Student: What stands out at this site?

Tutor: A tryptophan on a helix of the target, the N-terminal domain of an Azohydromonas lysozyme inhibitor LprI protein. Our binder is a nanobody, numbered sequentially along its chain. All structures and binding effects here are computed, not measured.

Student: The target is MVLKLSHLGAALLLAWAVGASAADIEPARCVAVLKLHSNDLAEQVKDGNAARRPELLQTLRQGAAFIGSAYLHDDLGDEDSAKDRLAAAEDEVRQLDAPQARALRTRCSTQADTLMQQAPGWQRKVVDHFAQARMKKLLQPPH

The starting nanobody is EVQLVESGGGVVQPGGSLRLSCVASRITDDNKVMAWYRQTPGNQRDWLATIYDDDSTDYADSVKGRFTVSRDNAKNTVYLQMNSLRPEDTALYYCRDMLYGYWGQGTLVTVSS

The two are predicted to dock like this:
Amino acid sequence: MVLKLSHLGAALLLAWAVGASAADIEPARCVAVLKLHSNDLAEQVKDGNAARRPELLQTLRQGAAFIGSAYLHDDLGDEDSAKDRLAAAEDEVRQLDAPQARALRTRCSTQADTLMQQAPGWQRKVVDHFAQARMKKLLQPPH
Amino acid sequence: EVQLVESGGGVVQPGGSLRLSCVASRITDDNKVMAWYRQTPGNQRDWLATIYDDDSTDYADSVKGRFTVSRDNAKNTVYLQMNSLRPEDTALYYCRDMLYGYWGQGTLVTVSS
């Protein structure tokens, strides 16, 4: 399968909104925590909880917003380096306890929403197209 | 792994037209979102237009009404039709695969008297 970061590499031309702290949350950590959350939501939807579909789609939009911003500013490096950094971030996030993961996810979701609110309309459409495509793929029956 | 090759650039008088092509070595049938950008020396690449997998399009205000993006899936090719060209359209033009993030090498467009 082609590298998933390429699937999430939507182009978003945004100045990164700097948070109040001196250090921003690294985009790879945000992509990782949002990806793991969307995987969990997708499993719930496939298990019959259709009420979680809107949250799934929004979580996917938020992840795509970080991917697009990171690629446009070269925060993730080349494709192979970005793949390794995202995999390492996923391993780190899996080691967080539930309160830590929720806190990280809440901060990342807030930053993604700010990023999307500042984005030009065409960038939001790109994010939405990739989120919809990813959602369709995640909800396909196993074959 | 995907290669994008732009062509069709050249020198044209103000008010003229050019059609740029971007040929991809492979495009999957999944999500085929492609975009055109341009770059002048010392500046960031500017977004111009996007064509989405359903063939809908968006344009930057600076080119809306003058530029048209289209696609021929049988040829794995995306086009940028540029009409009513102005000297400020002089730039290196790039296509981009928005799914994988790949760039082409660019094709130069010069609009001058």

Where do they meet?

Tutor: The binder's framework W47 and CDR3 M98 lie against that tryptophan, W122. In CDR2, Y52 hydrogen-bonds to the W122 backbone and rests on the target's K125, V126 and H129. The binder's N31, V33, M98 and L99 gather around F130, and its Y102 reaches E79.

Student: Is D58W, in CDR2, a gain, a loss or neutral?

Tutor: A predicted loss. The binder's D58 forms a salt bridge with the target's K125, which tryptophan cannot do. That may be why the mutant has no reliable placement.

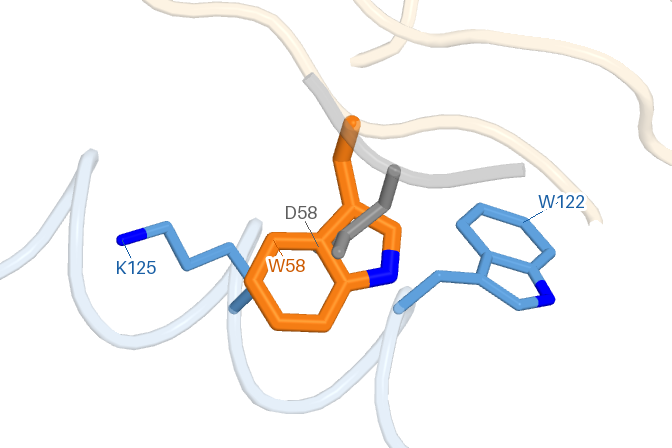
D58W near the target's W122 and K125, with the old side chain gray, the new one orange and target residues blue. Throughout, dashed lines are the polar contacts of just the one model drawn; the text follows the consensus of the predictions, so the two can differ.

Student: Would V33G+R96N+Y100F lose grip?

Tutor: Yes, its predicted grip loosens, and its pose is uncertain. Glycine removes the CDR1 side chain resting on the target's F130, while R96 and Y100 in CDR3 only graze the target beforehand. Their separate effects are unknown.

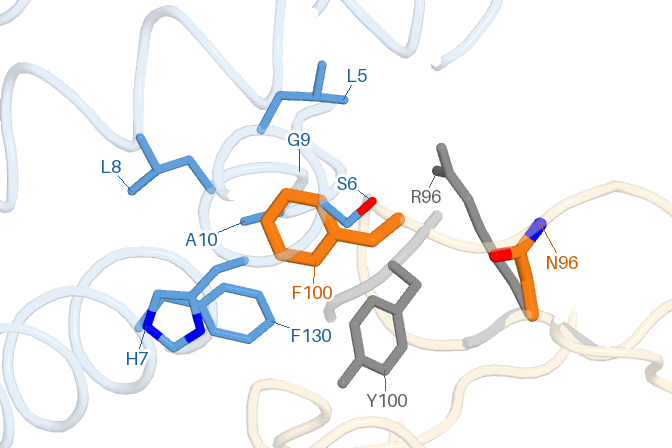
Y100F and R96N laid onto the earlier pose, with target residues L5 through A10 and F130.

Student: How does Y100R affect affinity?

Tutor: Predicted affinity rises greatly. Tyrosine hardly reaches the target's V2 and S6, whereas arginine lies against E79, and their backbones hydrogen-bond. The pose shifts: the binder's Y102 gains D78 and D80, while V33 and M98 leave F130. A positive side chain plausibly suits this acidic patch. This becomes the best design so far.

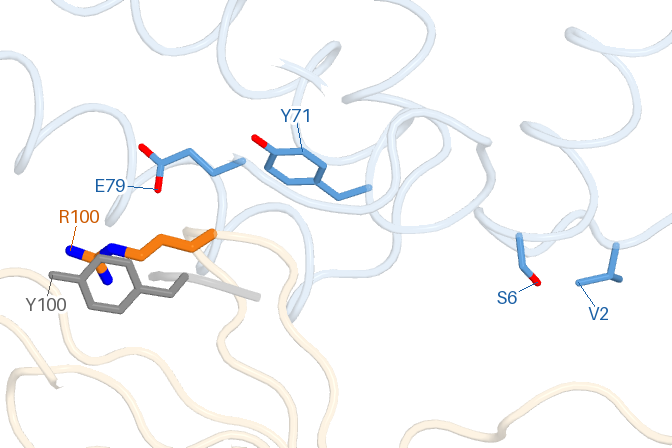
Y100R with the target's V2, S6, Y71 and E79.

Student: I claim T50I+Y52Q+D58L binds better. Agree?

Tutor: Disagree; it is predicted to bind far worse, with no dependable pose. T50 makes little contact, but these CDR2 mutations also remove the ring lying on the target's K125, V126 and H129, and the charge paired with K125. Either could matter.

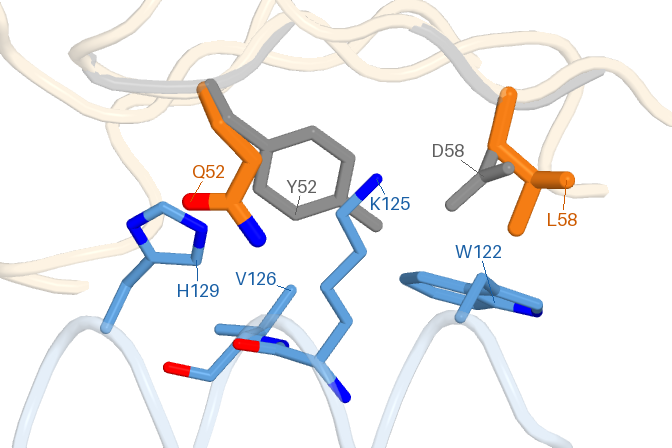
Y52Q and D58L laid onto the earlier pose, with the target's W122, K125, V126 and H129.

Student: How would you label Y52W+L99Q+G101N?

Tutor: A predicted loss. In a shifted pose, the binder's W52 keeps V126 and H129 but loses K125 and the hydrogen bond to W122. In CDR3, Q99 holds F130 as leucine does, and N101 gains Y71 and a hydrogen bond to the G77 backbone. The binder's D58 and M98 also leave W122, so the losses may outweigh the additions.

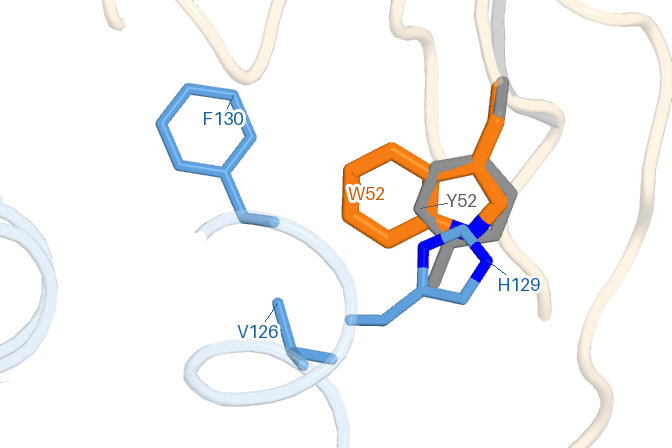
Y52W, with the old binder laid onto the new pose, beside the target's V126, H129 and F130.

Student: Would R96H+L99Q+Y102H weaken the hold?

Tutor: No, the modelled hold tightens, making this the best design so far. The binder's H96 gives up arginine's hydrogen bond to Y71, H102 keeps D78 but drops D80, and Q99 stays on F130. Y52 loses K125 and its bond to W122. However, framework Y37 gains the target's L72 and W122, and V33 regains F130. Better nonpolar packing may explain it, though no single mutation can take credit.

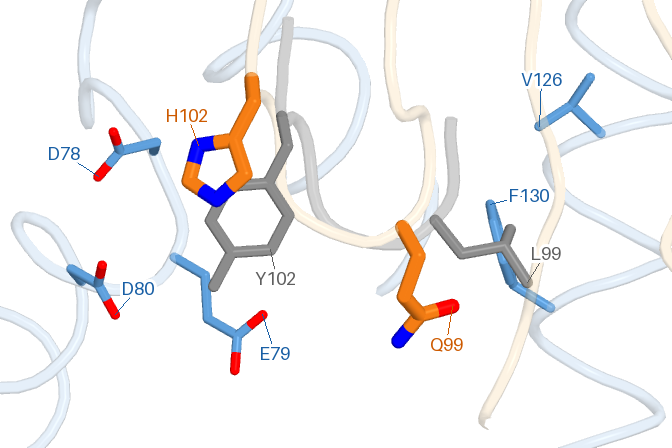
Y102H and L99Q with the target's D78, E79, D80, V126 and F130.

Student: What does V33L+R100Y+G101K do to affinity?

Tutor: Computed affinity falls sharply, and the pose is unresolved. The binder's R100 by now forms a salt bridge with E79, which tyrosine cannot keep. Larger side chains at 33, against F130, and at 101 may add crowding.

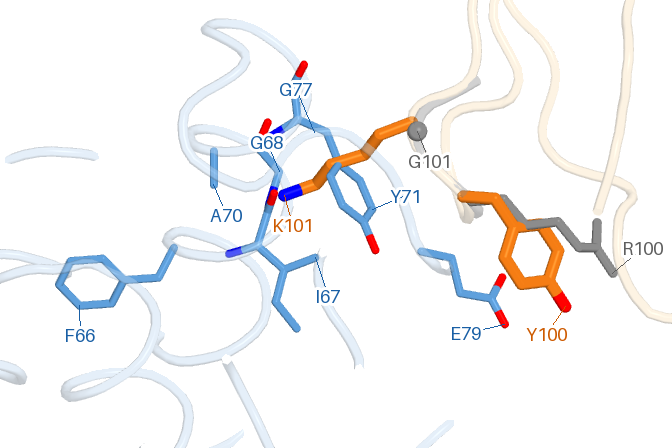
G101K and R100Y laid onto the earlier pose, with target residues including I67, Y71, G77 and E79.

Student: Suppose I say N31F+Y52H+G101V is an improvement.

Tutor: I disagree; predicted binding is much worse, without a trustworthy pose. N31 has no lasting contact to lose, but histidine shrinks the ring on the target's V126 and H129. Valine adds branching where glycine skims Y71, G77 and D78.

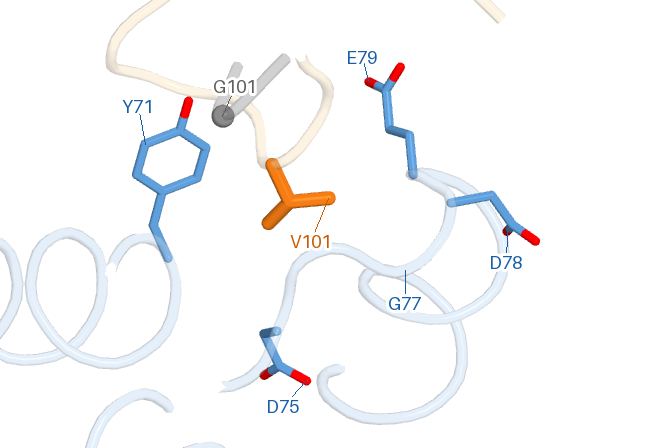
G101V with the target's Y71, D75, G77, D78 and E79.

Student: Gain, loss or neutral for M98L?

Tutor: Neutral, as predicted. Both side chains lie against the target's V126 and F130, so either hydrophobic shape seems adequate. The design keeps methionine.

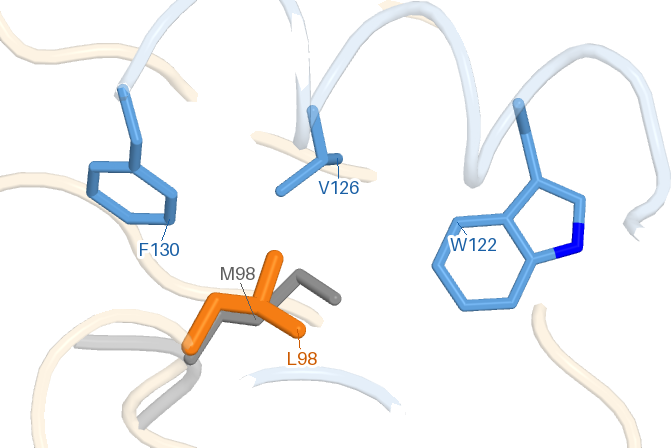
M98L with the target's W122, V126 and F130.

Student: Would V33I+Y52N+H96L lose grip?

Tutor: Yes, the expected grip loosens greatly, and no clear pose emerges. Asparagine probably cannot cover the target's V126 and H129 as tyrosine does. But isoleucine also adds bulk at F130, and leucine replaces a histidine grazing L72, so the cause isn't isolated.

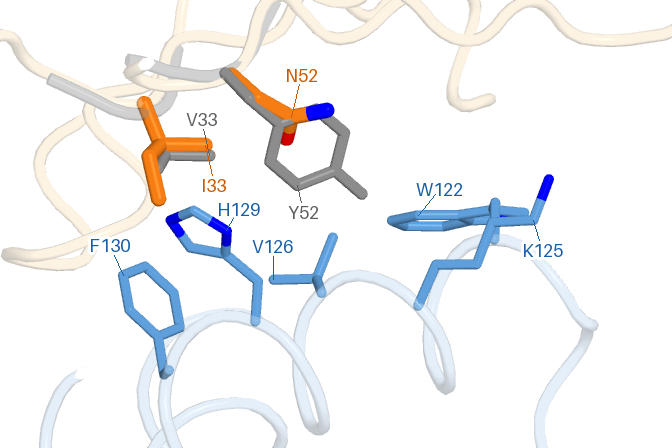
Y52N and V33I laid onto the earlier pose, with the target's W122, K125, V126, H129 and F130.

Student: Evaluate T50S+Y52L+D53T for affinity.

Tutor: Predicted affinity decreases. S50 stays marginal and T53 gains a hydrogen bond to the target's H129, but L52 loses V126. The binder's Y37 leaves L72 and W122, although D58 and M98 pick up W122. The new bond apparently cannot repay the lost packing.

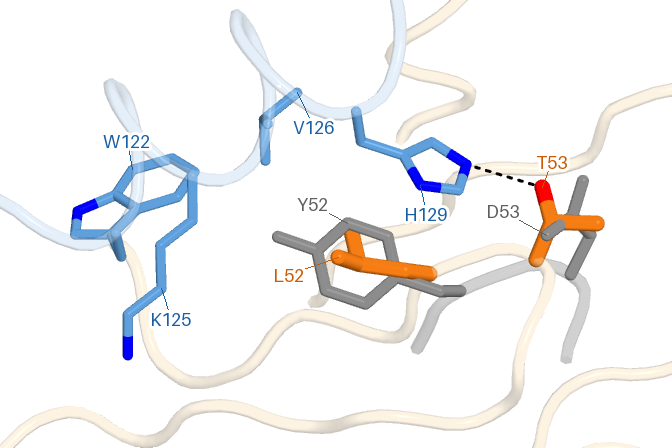
Y52L and D53T with the target's W122, K125, V126 and H129.

Student: My claim is that D29Y+D30K+N31L beats the best design so far.

Tutor: Agreed, it is predicted to bind better, and takes its place. None of these CDR1 positions touches the target steadily, before or after. The binder's Y52 regains K125, but the contacts don't explain why.

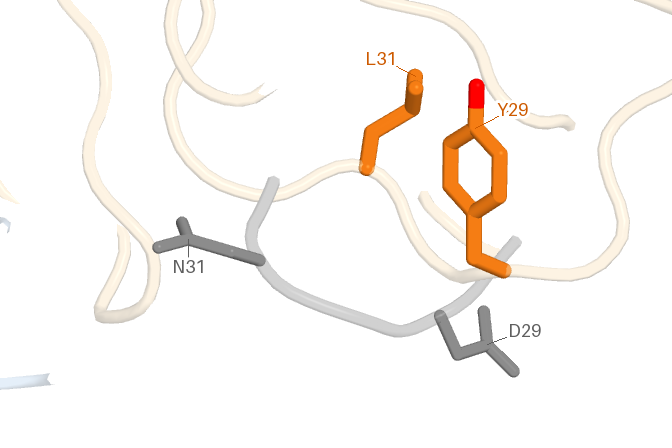
N31L and D29Y, with the old binder laid onto the new pose and no target residue close enough to draw.

Student: Which label fits T50I+D53G+G101E?

Tutor: A large predicted loss, with no settled pose. All these positions touch the target only lightly beforehand. Glutamate puts negative charge near the target's D78, which could repel it, though the CDR2 mutations near V126 and H129 may contribute.

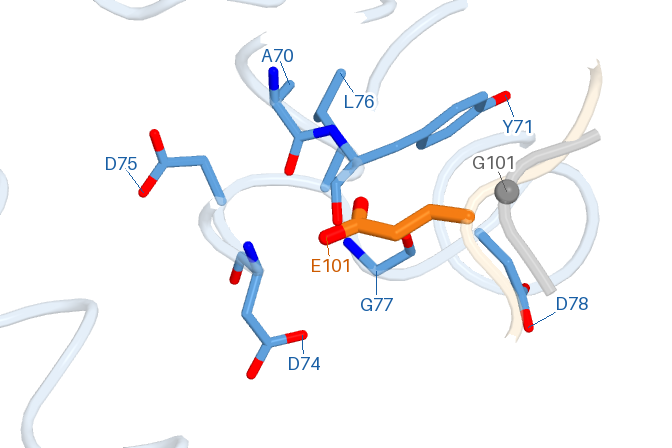
G101E laid onto the earlier pose, with target residues including Y71, D74, D75 and D78.

Student: Would T50F+M98V+G101W slacken the grip?

Tutor: Yes, greatly, in the prediction, and its placement is uncertain. Large rings replace small residues at 50 and 101, while valine shortens the side chain reaching the target's V126 and F130. Crowding and lost packing are both plausible.

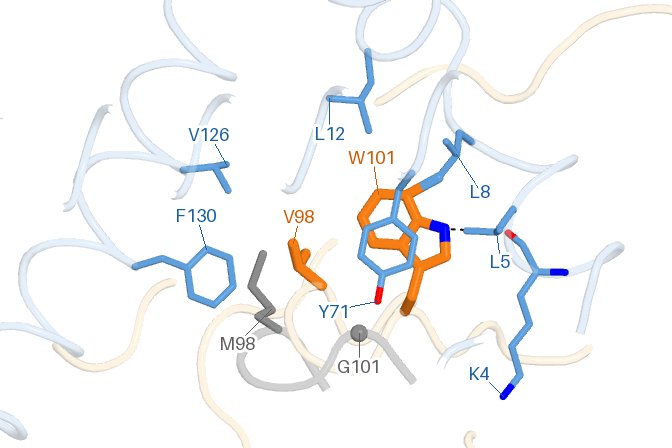
G101W and M98V with target residues including L5, L8, Y71, V126 and F130.

Student: And the effect of Y52I on affinity?

Tutor: Predicted affinity drops steeply, leaving no credible pose. This mutant isolates the tyrosine spanning the target's K125, V126 and H129. Isoleucine is hydrophobic too, so the ring's shape and reach probably matter.

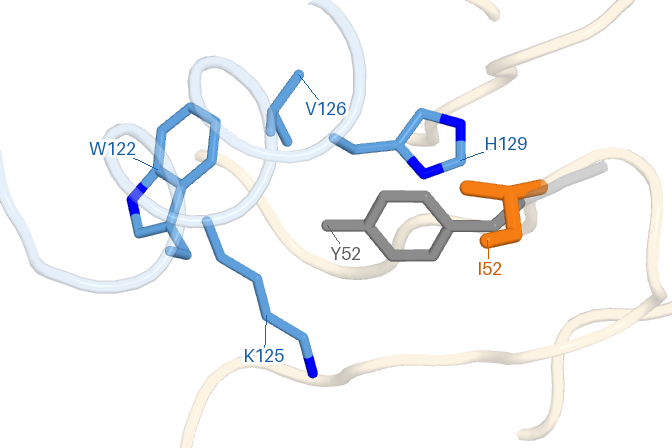
Y52I laid onto the earlier pose, with the target's W122, K125, V126 and H129.

Student: I propose that G101R binds better. Agree?

Tutor: Disagree; it is predicted to bind far worse. The new arginine packs against the target's I67 and Y71, and the binder's V33 gains H129, but R100 loses its whole hold on E79. Glycine's smallness or flexibility may let its neighbor reach that glutamate.

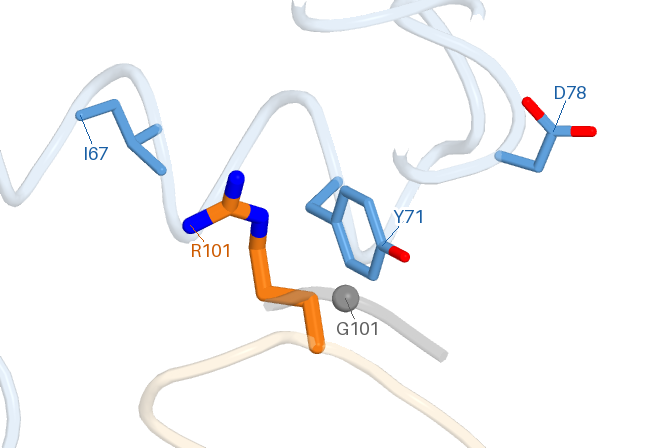
G101R with the target's I67, Y71 and D78.

Student: Which design is best overall?

Tutor: The one carrying D29Y+D30K+N31L+R96H+L99Q+R100 in place of Y100, plus Y102H. It is predicted to bind far better than the start, with moderate confidence in the interface.

Its sequence is EVQLVESGGGVVQPGGSLRLSCVASRITYKLKVMAWYRQTPGNQRDWLATIYDDDSTDYADSVKGRFTVSRDNAKNTVYLQMNSLRPEDTALYYCHDMQRGHWGQGTLVTVSS

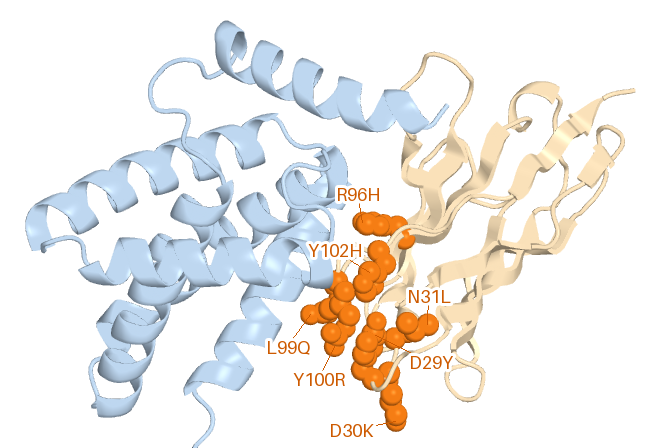
The final complex, with the target pale blue, the binder pale orange and side chains differing from the start as orange spheres.

Student: So what does this target want?

Tutor: The predictions favor arginine at binder position 100 for the target's E79, flexible glycine at 101, and tyrosine at 52 across K125, V126 and H129. Methionine or leucine at 98 covers V126 and F130, with V33 and Q99 also against F130. Framework aromatics Y37, W47 and W103 together cover L72 and W122, while H102 meets D78.

They argue against replacing Y52 or G101: every such mutant fares worse, including the single mutations. Keeping D58 also looks prudent, while the case against changing V33 or enlarging T50 rests only on combined mutations.